Designing an antibody Fv against the regulatory protein BlaI

This site on BlaI from Roseburia posed a problem of mixed chemistry. Hydrophobic side chains lay among lysines, glutamates and the polar backbone of loops and strands, so a binder had to cover nonpolar surface while compensating any polar groups it took away from water. Every structure here was computed, and every outcome came from comparing the scores of modelled interfaces, not from measurement.

Target sequence: MKNIELSACEEMIMTIIWNNEAELDLAAVMTQTNERYHTAWKPQTVSTFLARAKKKGFLASYQKGRYSYYQPLVSKEEYRKMKLLALLTQFYDNDREAMKKDIMA

Starting Fv: VH: QVQLQQSGPELVKPGASVKISCKASGYPFLLFSISWVKQRPGEGPEWIGRISPLDDKISSTGKFKDKATLTADKSSNTAYIHLSSLTSEDSAVYFCARVTHKYIFFYWGQGTTLTVSS VL: DIQMTQSPASLSASVGEAVTITCRLSENVGDSLAWYQQKQGKSPQLLVYRADALLEGVPSRFSGSGSGTQFSLKINSLQPEDFGTYYCQHSNSSTATFGGGTKLEIK

Folding the sequences together gives this model.
Amino acid sequence: MKNIELSACEEMIMTIIWNNEAELDLAAVMTQTNERYHTAWKPQTVSTFLARAKKKGFLASYQKGRYSYYQPLVSKEEYRKMKLLALLTQFYDNDREAMKKDIMA
Amino acid sequence: QVQLQQSGPELVKPGASVKISCKASGYPFLLFSISWVKQRPGEGPEWIGRISPLDDKISSTGKFKDKATLTADKSSNTAYIHLSSLTSEDSAVYFCARVTHKYIFFYWGQGTTLTVSS
Amino acid sequence: DIQMTQSPASLSASVGEAVTITCRLSENVGDSLAWYQQKQGKSPQLLVYRADALLEGVPSRFSGSGSGTQFSLKINSLQPEDFGTYYCQHSNSSTATFGGGTKLEIK
Repeated sequence: MKNIELSACEEMIMTIIWNNEAELDLAAVMTQTNERYHTAWKPQTVSTFLARAKKKGFLASYQKGRYSYYQPLVSKEEYRKMKLLALLTQFYDNDREAMKKDIMA
Repeated sequence: QVQLQQSGPELVKPGASVKISCKASGYPFLLFSISWVKQRPGEGPEWIGRISPLDDKISSTGKFKDKATLTADKSSNTAYIHLSSLTSEDSAVYFCARVTHKYIFFYWGQGTTLTVSS
Repeated sequence: DIQMTQSPASLSASVGEAVTITCRLSENVGDSLAWYQQKQGKSPQLLVYRADALLEGVPSRFSGSGSGTQFSLKINSLQPEDFGTYYCQHSNSSTATFGGGTKLEIK
């Protein structure tokens, strides 16, 4: 089965969006991503990653007045579950105890 | 490039059953619930139910509880609605739609026309 | 059961006019209301969600407003492509309900 995945950079911006209760525009996403991950991304770079996440169906843009904001289309919890199930299936042969042992080590 | 591709039109006799498919692509199928909506000619959409492929959890209206069975096949990224004991009242266009965690219908299939005729 | 009353049921208007469509609900739903456009023979398409969030790509002549039990969709300066049927919709974890629709026709 083929799954569409977020890239590492796309996951970084999605993490910023998921961890905020407030509505975030491009500038806020950029500022907070650079601060959290110690990057120096420019607006064009952040816009590209946001566009890729939108194309993959993880994110939507919406407008209020003249400003655009971002809405995740999947919760962080749902995304985490999918990632965990993928690891369990691919690398642990569905052995939950083996995966739990690695986490607790 | 999210796409929901539904199976083609169905012409069936009263009393029969039919299974309509909704093949999802361009997004991770497990993360998003699929809703099914019925729309008869000249009428508004009517929600049938929703299935979560992640855990196979189903929510539906009581009206369709004994009429419609929702399933999801994770290996083929396909959702199904099975309609039984068909009558002329079941003649409609049936849509699937991808639903967010806030239950908003962002992406819709093209619709499948079901005609129940003797 | 949440009852949704969409008004008017039909509306005739000319290109360039402004129109407003309303949706009233029997219960307070906060901002949990969406608006869809449906062209004849096509599936519904999302325009507005969370009462006033305009989906990217939808023209700015569309705007949503309201909260609680009463919501409106306004279309300023109608264009030929805006004629069709409009539906309001509310959903939560257990149910989804659509309004009865407003058919917007060329005068």

Numbering is sequential along each chain and follows no antibody scheme. Binder residues are marked heavy-chain or light-chain, and all others belong to the target. At the start, the heavy-chain loops covered Phe58, Leu73, Val74 and the helix carrying Met82, while CDR-L2 lay along the strand around Tyr62.

1. The first candidate changed heavy-chain threonine 100 to aspartate in CDR-H3 and was predicted to bind better. Both side chains rested against Leu73, but neighbouring heavy-chain His101 gained hydrogen bonds to the backbone of Pro72 and Leu73. The aspartate may have helped by settling the loop into a better register. This became the working design.

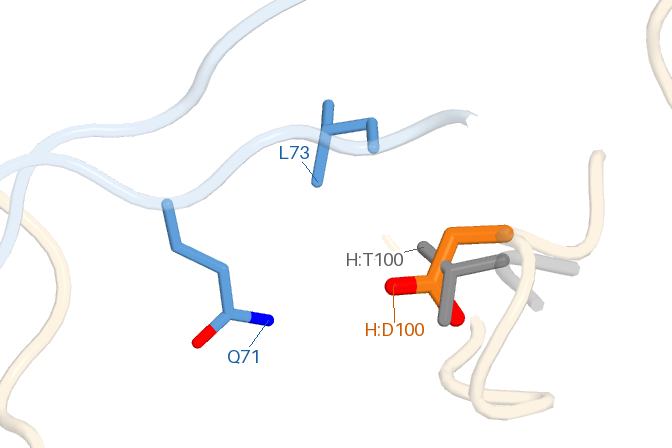
Heavy-chain threonine 100 to aspartate beside Gln71 and Leu73, with the old side chain gray, the new one orange and target residues blue. Dashes in these pictures mark polar contacts in a single prediction; only those that persist from model to model count as bonds in the text.

2. In CDR-L2, light-chain aspartate 52 to tryptophan was combined with light-chain leucine 54 to isoleucine, and the predicted effect was positive. Position 52 traded a salt bridge with Lys64 for packing against Tyr62, while position 54 lost its backbone hydrogen bond with Gln63. Light-chain Tyr49 and Arg50 gave up contacts with Tyr62. Aromatic packing may have outweighed these losses, although neither mutation was tested alone. Both were carried forward.

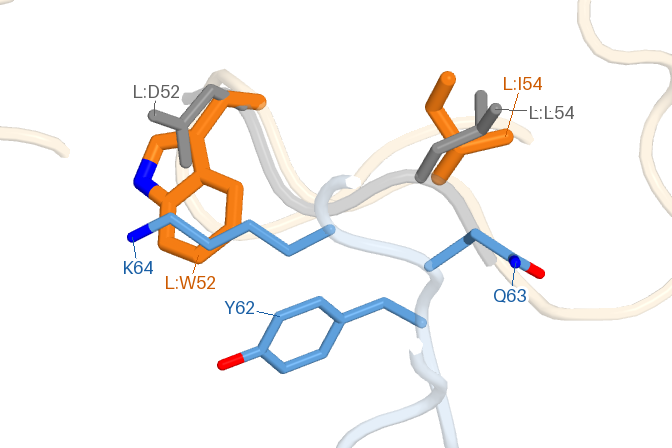
Light-chain aspartate 52 to tryptophan and leucine 54 to isoleucine, with target Tyr62, Gln63 and Lys64.

3. Heavy-chain tyrosine 27 to histidine, in CDR-H1, was inferior by the score and was dropped. Either ring only grazed Ile4 and Lys56. Elsewhere, heavy-chain Leu30 reached Met82 and light-chain Arg50 stopped packing against Gln71, but the local contacts did not explain the result.

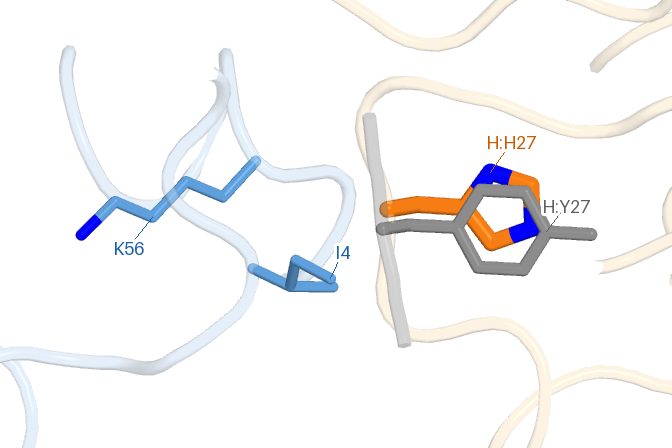
Heavy-chain tyrosine 27 to histidine near target Ile4 and Lys56.

4. Light-chain tyrosine 49 to glycine, in the framework, and light-chain isoleucine 54 to phenylalanine were together predicted to weaken binding greatly. Both old residues had only brushed the target. Position 54 recovered its backbone bond to Gln63, but hydrogen bonds from heavy-chain His101 to Pro72 and light-chain Arg50 to Gln71 disappeared, and heavy-chain Phe106 left Leu73. The tyrosine may have supported nearby loops in a way glycine could not. Neither mutation was kept.

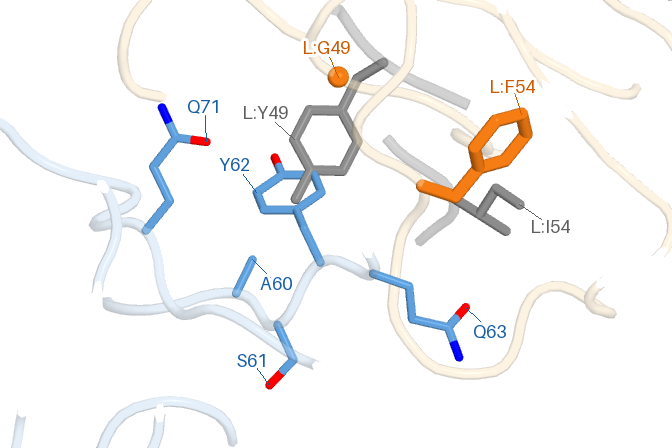
Light-chain tyrosine 49 to glycine and isoleucine 54 to phenylalanine, facing target Ala60 through Gln63 and Gln71.

5. With light-chain alanine 53 to threonine in CDR-L2, the candidate was predicted to bind worse. Contact with Tyr62 persisted, but light-chain Arg50 lost its hold on Gln71, which bonded to light-chain Tyr49 instead. A branched side chain probably crowded its neighbours, and alanine stayed.

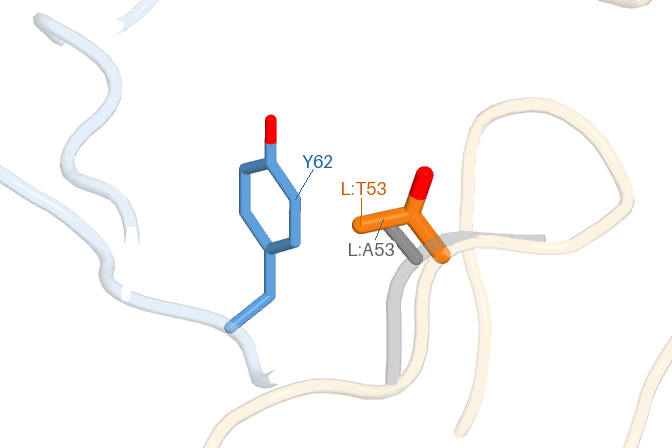
Light-chain alanine 53 to threonine beside target Tyr62.

6. The predicted effect of heavy-chain histidine 101 to tyrosine, in CDR-H3, was negative. Tyrosine kept the backbone pairing with Leu73 and touched Gln71, but lost the hydrogen bond to the Pro72 backbone and the packing against Val74. Histidine was retained, its compact ring apparently better placed to offer a hydrogen bond to this target segment.

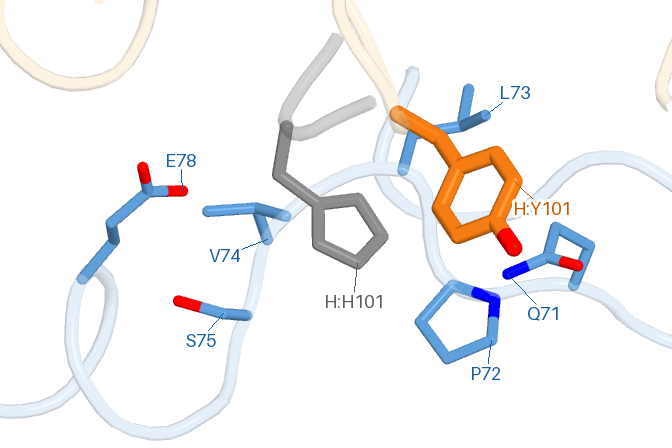
Heavy-chain histidine 101 to tyrosine, with target Gln71 through Ser75 and Glu78.

7. Heavy-chain tyrosine 107 to alanine in CDR-H3, paired with light-chain isoleucine 54 to threonine, was far inferior by the score. Alanine lost the ring's glancing contacts with Lys54, Gly57 and Leu73, and heavy-chain Arg98 no longer bonded to the Gly57 backbone. Threonine, like isoleucine, merely skimmed the strand. The ring may have braced the arginine, though the pairing left the cause uncertain. Both mutations were discarded.

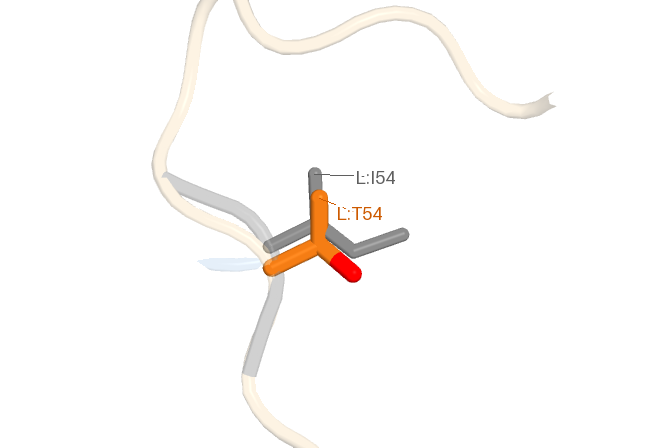
Light-chain isoleucine 54 to threonine, with no target residue close enough to draw.

8. A candidate carrying heavy-chain glycine 26 to isoleucine in CDR-H1 and light-chain leucine 55 to phenylalanine in CDR-L2 was predicted to bind much worse. Both positions had marginal contact before and after. New contacts formed with Met1 and Gly57, but heavy-chain His101 lost its bond to Pro72 and its packing against Leu73 and Val74. Added bulk at the edges may have disturbed the centre, and the pair was rejected.

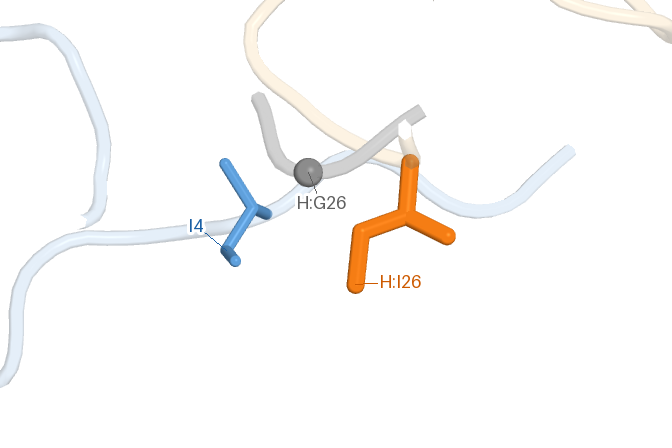
Heavy-chain glycine 26 to isoleucine near target Ile4.

9. Heavy-chain proline 28 to alanine in CDR-H1, together with light-chain tyrosine 49 to arginine, had a negative predicted effect. The arginine formed a salt bridge with Glu23 and a hydrogen bond to Gln71, while alanine lost proline's packing against Ile4 and Phe58. The binder shifted, breaking heavy-chain contacts with target Tyr79, Gly57 and Leu73. The new polar contacts seemingly did not repay that cost, and the working design stood.

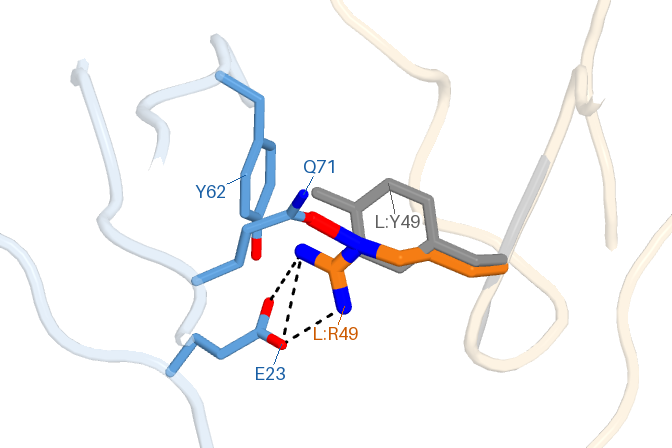
Light-chain tyrosine 49 to arginine with target Glu23, Tyr62 and Gln71, the old binder laid onto the new pose.

10. Combining heavy-chain proline 28 to glycine with heavy-chain aspartate 100 to asparagine was predicted to weaken binding sharply. The proline had touched Ile4 and Phe58 and the aspartate Leu73, but this candidate could not be placed reliably on the target. Greater loop flexibility and the lost charge were therefore only possible explanations. It was set aside.

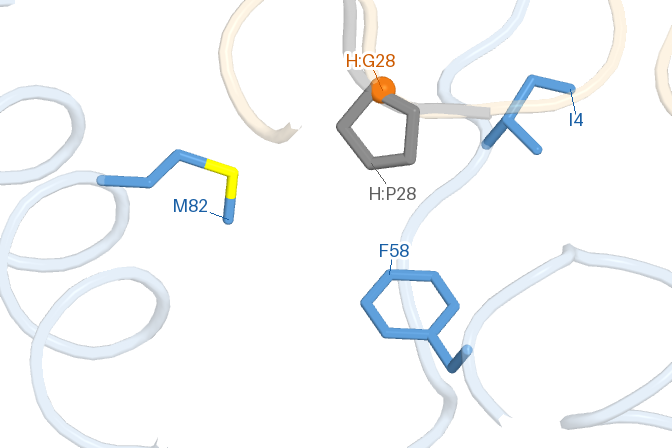
Heavy-chain proline 28 to glycine, laid onto the earlier design's pose beside target Ile4, Phe58 and Met82.

11. Changing light-chain arginine 50 to asparagine in CDR-L2 gave a candidate predicted to bind worse. Asparagine still hydrogen-bonded to Gln71, but neither packed against it nor formed the salt bridge with Glu23. Length and positive charge both probably mattered, and arginine remained.

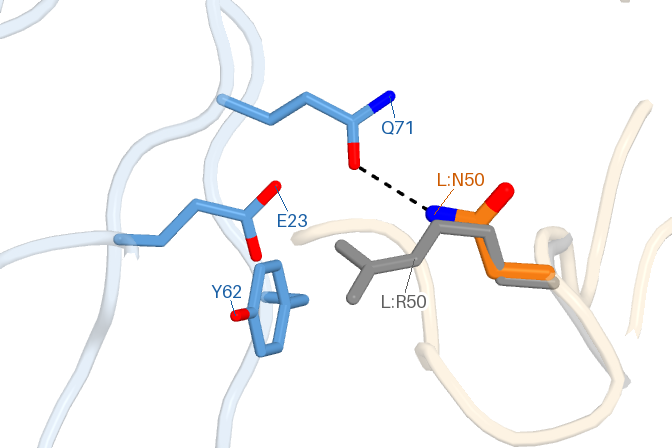
Light-chain arginine 50 to asparagine among target Glu23, Tyr62 and Gln71.

12. Heavy-chain arginine 98 to tyrosine in CDR-H3, with light-chain tyrosine 49 to glutamine, was inferior by the score. The new tyrosine preserved the bond to the Gly57 backbone but moved its packing from Gly57 to Leu73. The glutamine bonded to Gln71 as light-chain Arg50 lost contact with it, suggesting an exchange of partners with no net gain. Neither was adopted.

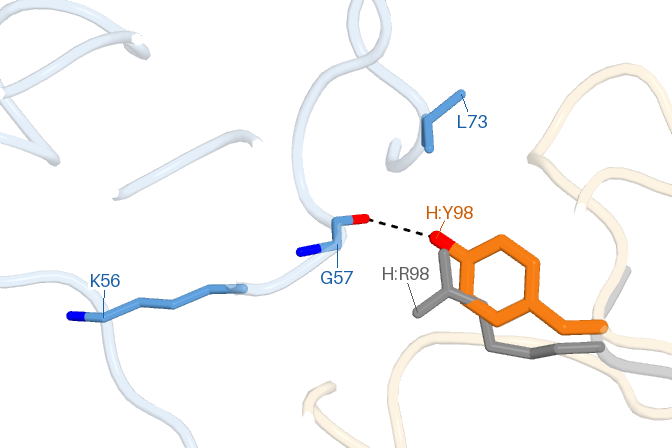
Heavy-chain arginine 98 to tyrosine beside target Lys56, Gly57 and Leu73.

13. Heavy-chain tyrosine 103 to glycine left predicted binding essentially unchanged. Although it lay in CDR-H3, this position made no lasting target contact with either residue, which plausibly explained its tolerance. The working design kept tyrosine.

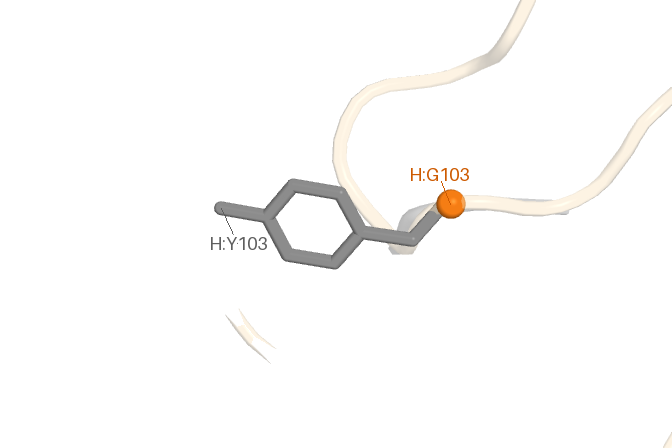
Heavy-chain tyrosine 103 to glycine, with no target residue near enough to show.

14. For heavy-chain leucine 54 to tryptophan in CDR-H2, plus light-chain arginine 50 to tyrosine, the predicted effect was strongly negative. Tryptophan extended contact from Leu85 to Lys81 and Met82, while tyrosine held Gln71 but forfeited the Glu23 salt bridge. That loss echoed candidate 11, though the rigid indole may also have fitted poorly. The pair was dropped.

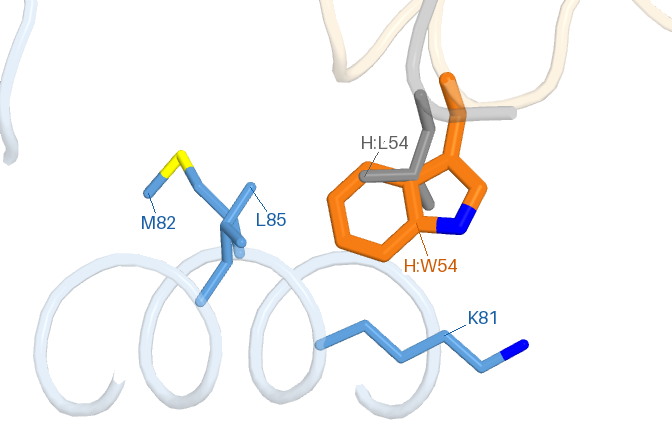
Heavy-chain leucine 54 to tryptophan against target Lys81, Met82 and Leu85.

15. Heavy-chain leucine 30 to isoleucine in CDR-H1 and heavy-chain leucine 54 to methionine were jointly predicted to strengthen binding. Position 30, previously without a stable contact, now met Met82, and methionine reached Lys81 and Met82 as well as Leu85. Its flexible nonpolar chain may have suited the helix surface, including the hydrocarbon stem of the lysine. The two contributions could not be separated, and both entered the working design.

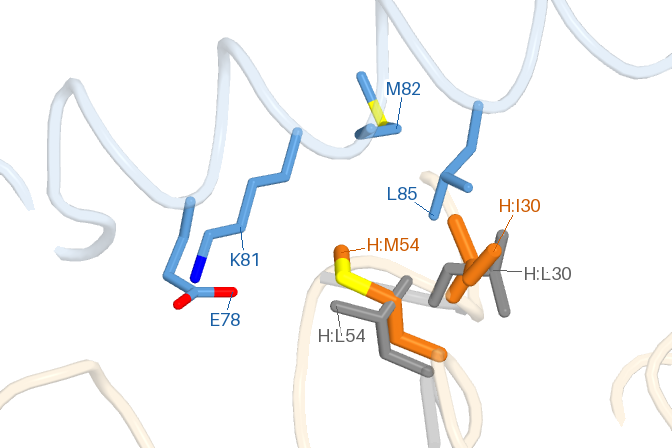
Heavy-chain leucine 30 to isoleucine and leucine 54 to methionine, with target Glu78, Lys81, Met82 and Leu85.

16. With heavy-chain phenylalanine 32 to alanine in CDR-H1 and heavy-chain tyrosine 107 to aspartate, the candidate was far inferior by the score. The phenylalanine had covered Leu73 and Val74 and the tyrosine had lightly touched the target, whereas neither replacement held any contact. Removing both rings probably left surface uncovered with nothing in return. Neither mutation was retained.

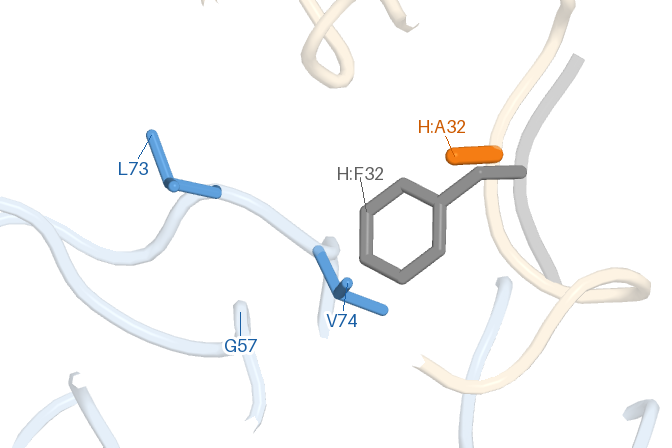
Heavy-chain phenylalanine 32 to alanine near target Gly57, Leu73 and Val74.

17. Heavy-chain proline 28 to valine with heavy-chain phenylalanine 32 to asparagine was superior by the score. Valine lay against Ile4 and Glu5, whereas proline had by then been touching Phe58 and Met82. Asparagine exchanged packing against Leu73 and Val74 for a hydrogen bond to the Leu73 backbone, and heavy-chain His101 also released Val74. Unlike alanine, the amide offered a polar interaction in place of the ring, although valine may have contributed too. Both were kept.

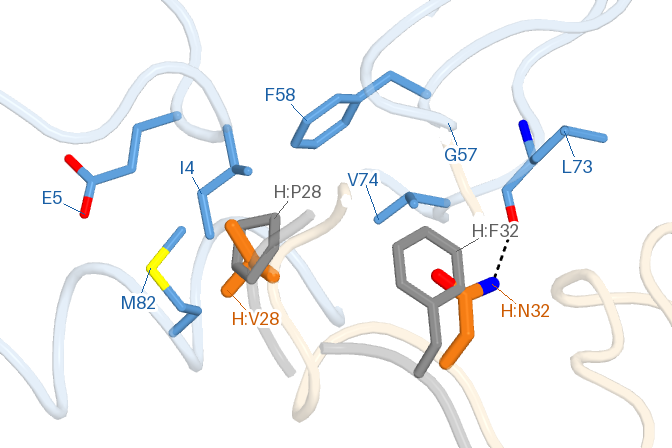
Heavy-chain proline 28 to valine and phenylalanine 32 to asparagine, with target Ile4, Glu5, Phe58, Leu73, Val74 and Met82.

Candidate 17 was the best overall and was predicted to bind far better than the start. It carried heavy-chain Val28, Ile30, Asn32, Met54 and Asp100, with light-chain Trp52 and Ile54.

Final Fv: VH: QVQLQQSGPELVKPGASVKISCKASGYVFILNSISWVKQRPGEGPEWIGRISPMDDKISSTGKFKDKATLTADKSSNTAYIHLSSLTSEDSAVYFCARVDHKYIFFYWGQGTTLTVSS VL: DIQMTQSPASLSASVGEAVTITCRLSENVGDSLAWYQQKQGKSPQLLVYRAWAILEGVPSRFSGSGSGTQFSLKINSLQPEDFGTYYCQHSNSSTATFGGGTKLEIK

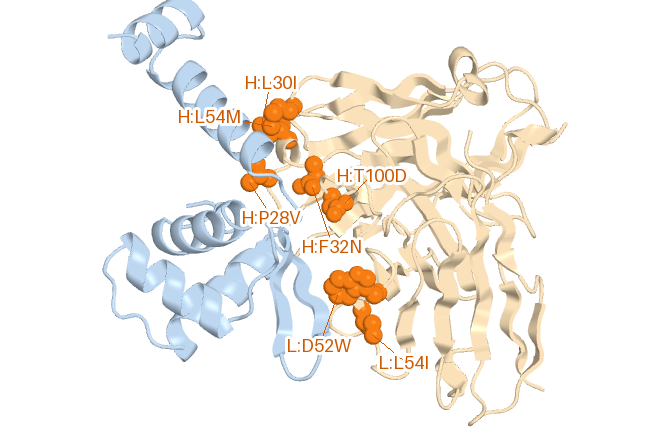
The final complex, with the target pale blue, the binder pale orange and side chains that differ from the start as orange spheres.

The predictions favored compact polar side chains facing the target backbone at Pro72 and Leu73. Heavy-chain Asn32 and His101 supplied the hydrogen bonds, while heavy-chain Asp100 and Phe106 rested against Leu73 and heavy-chain Arg98 held the Gly57 backbone. The helix around Met82 suited nonpolar, nonaromatic partners, namely heavy-chain Ile30, Leu31 and Met54. Along the strand, light-chain Trp52 and a small light-chain Ala53 covered Tyr62, and complementary charges linked light-chain Arg50 to target Glu23 and light-chain Glu56 to target Lys54.

The predictions disfavored removing the charge at light-chain 50 or enlarging light-chain 53 or heavy-chain 101. They also argued against replacing light-chain Tyr49 or heavy-chain Tyr107, although that evidence came only from paired mutations. New contacts at the edges were poor trades when they came with a loss of hydrogen bonds to the target backbone at Gly57 or Pro72.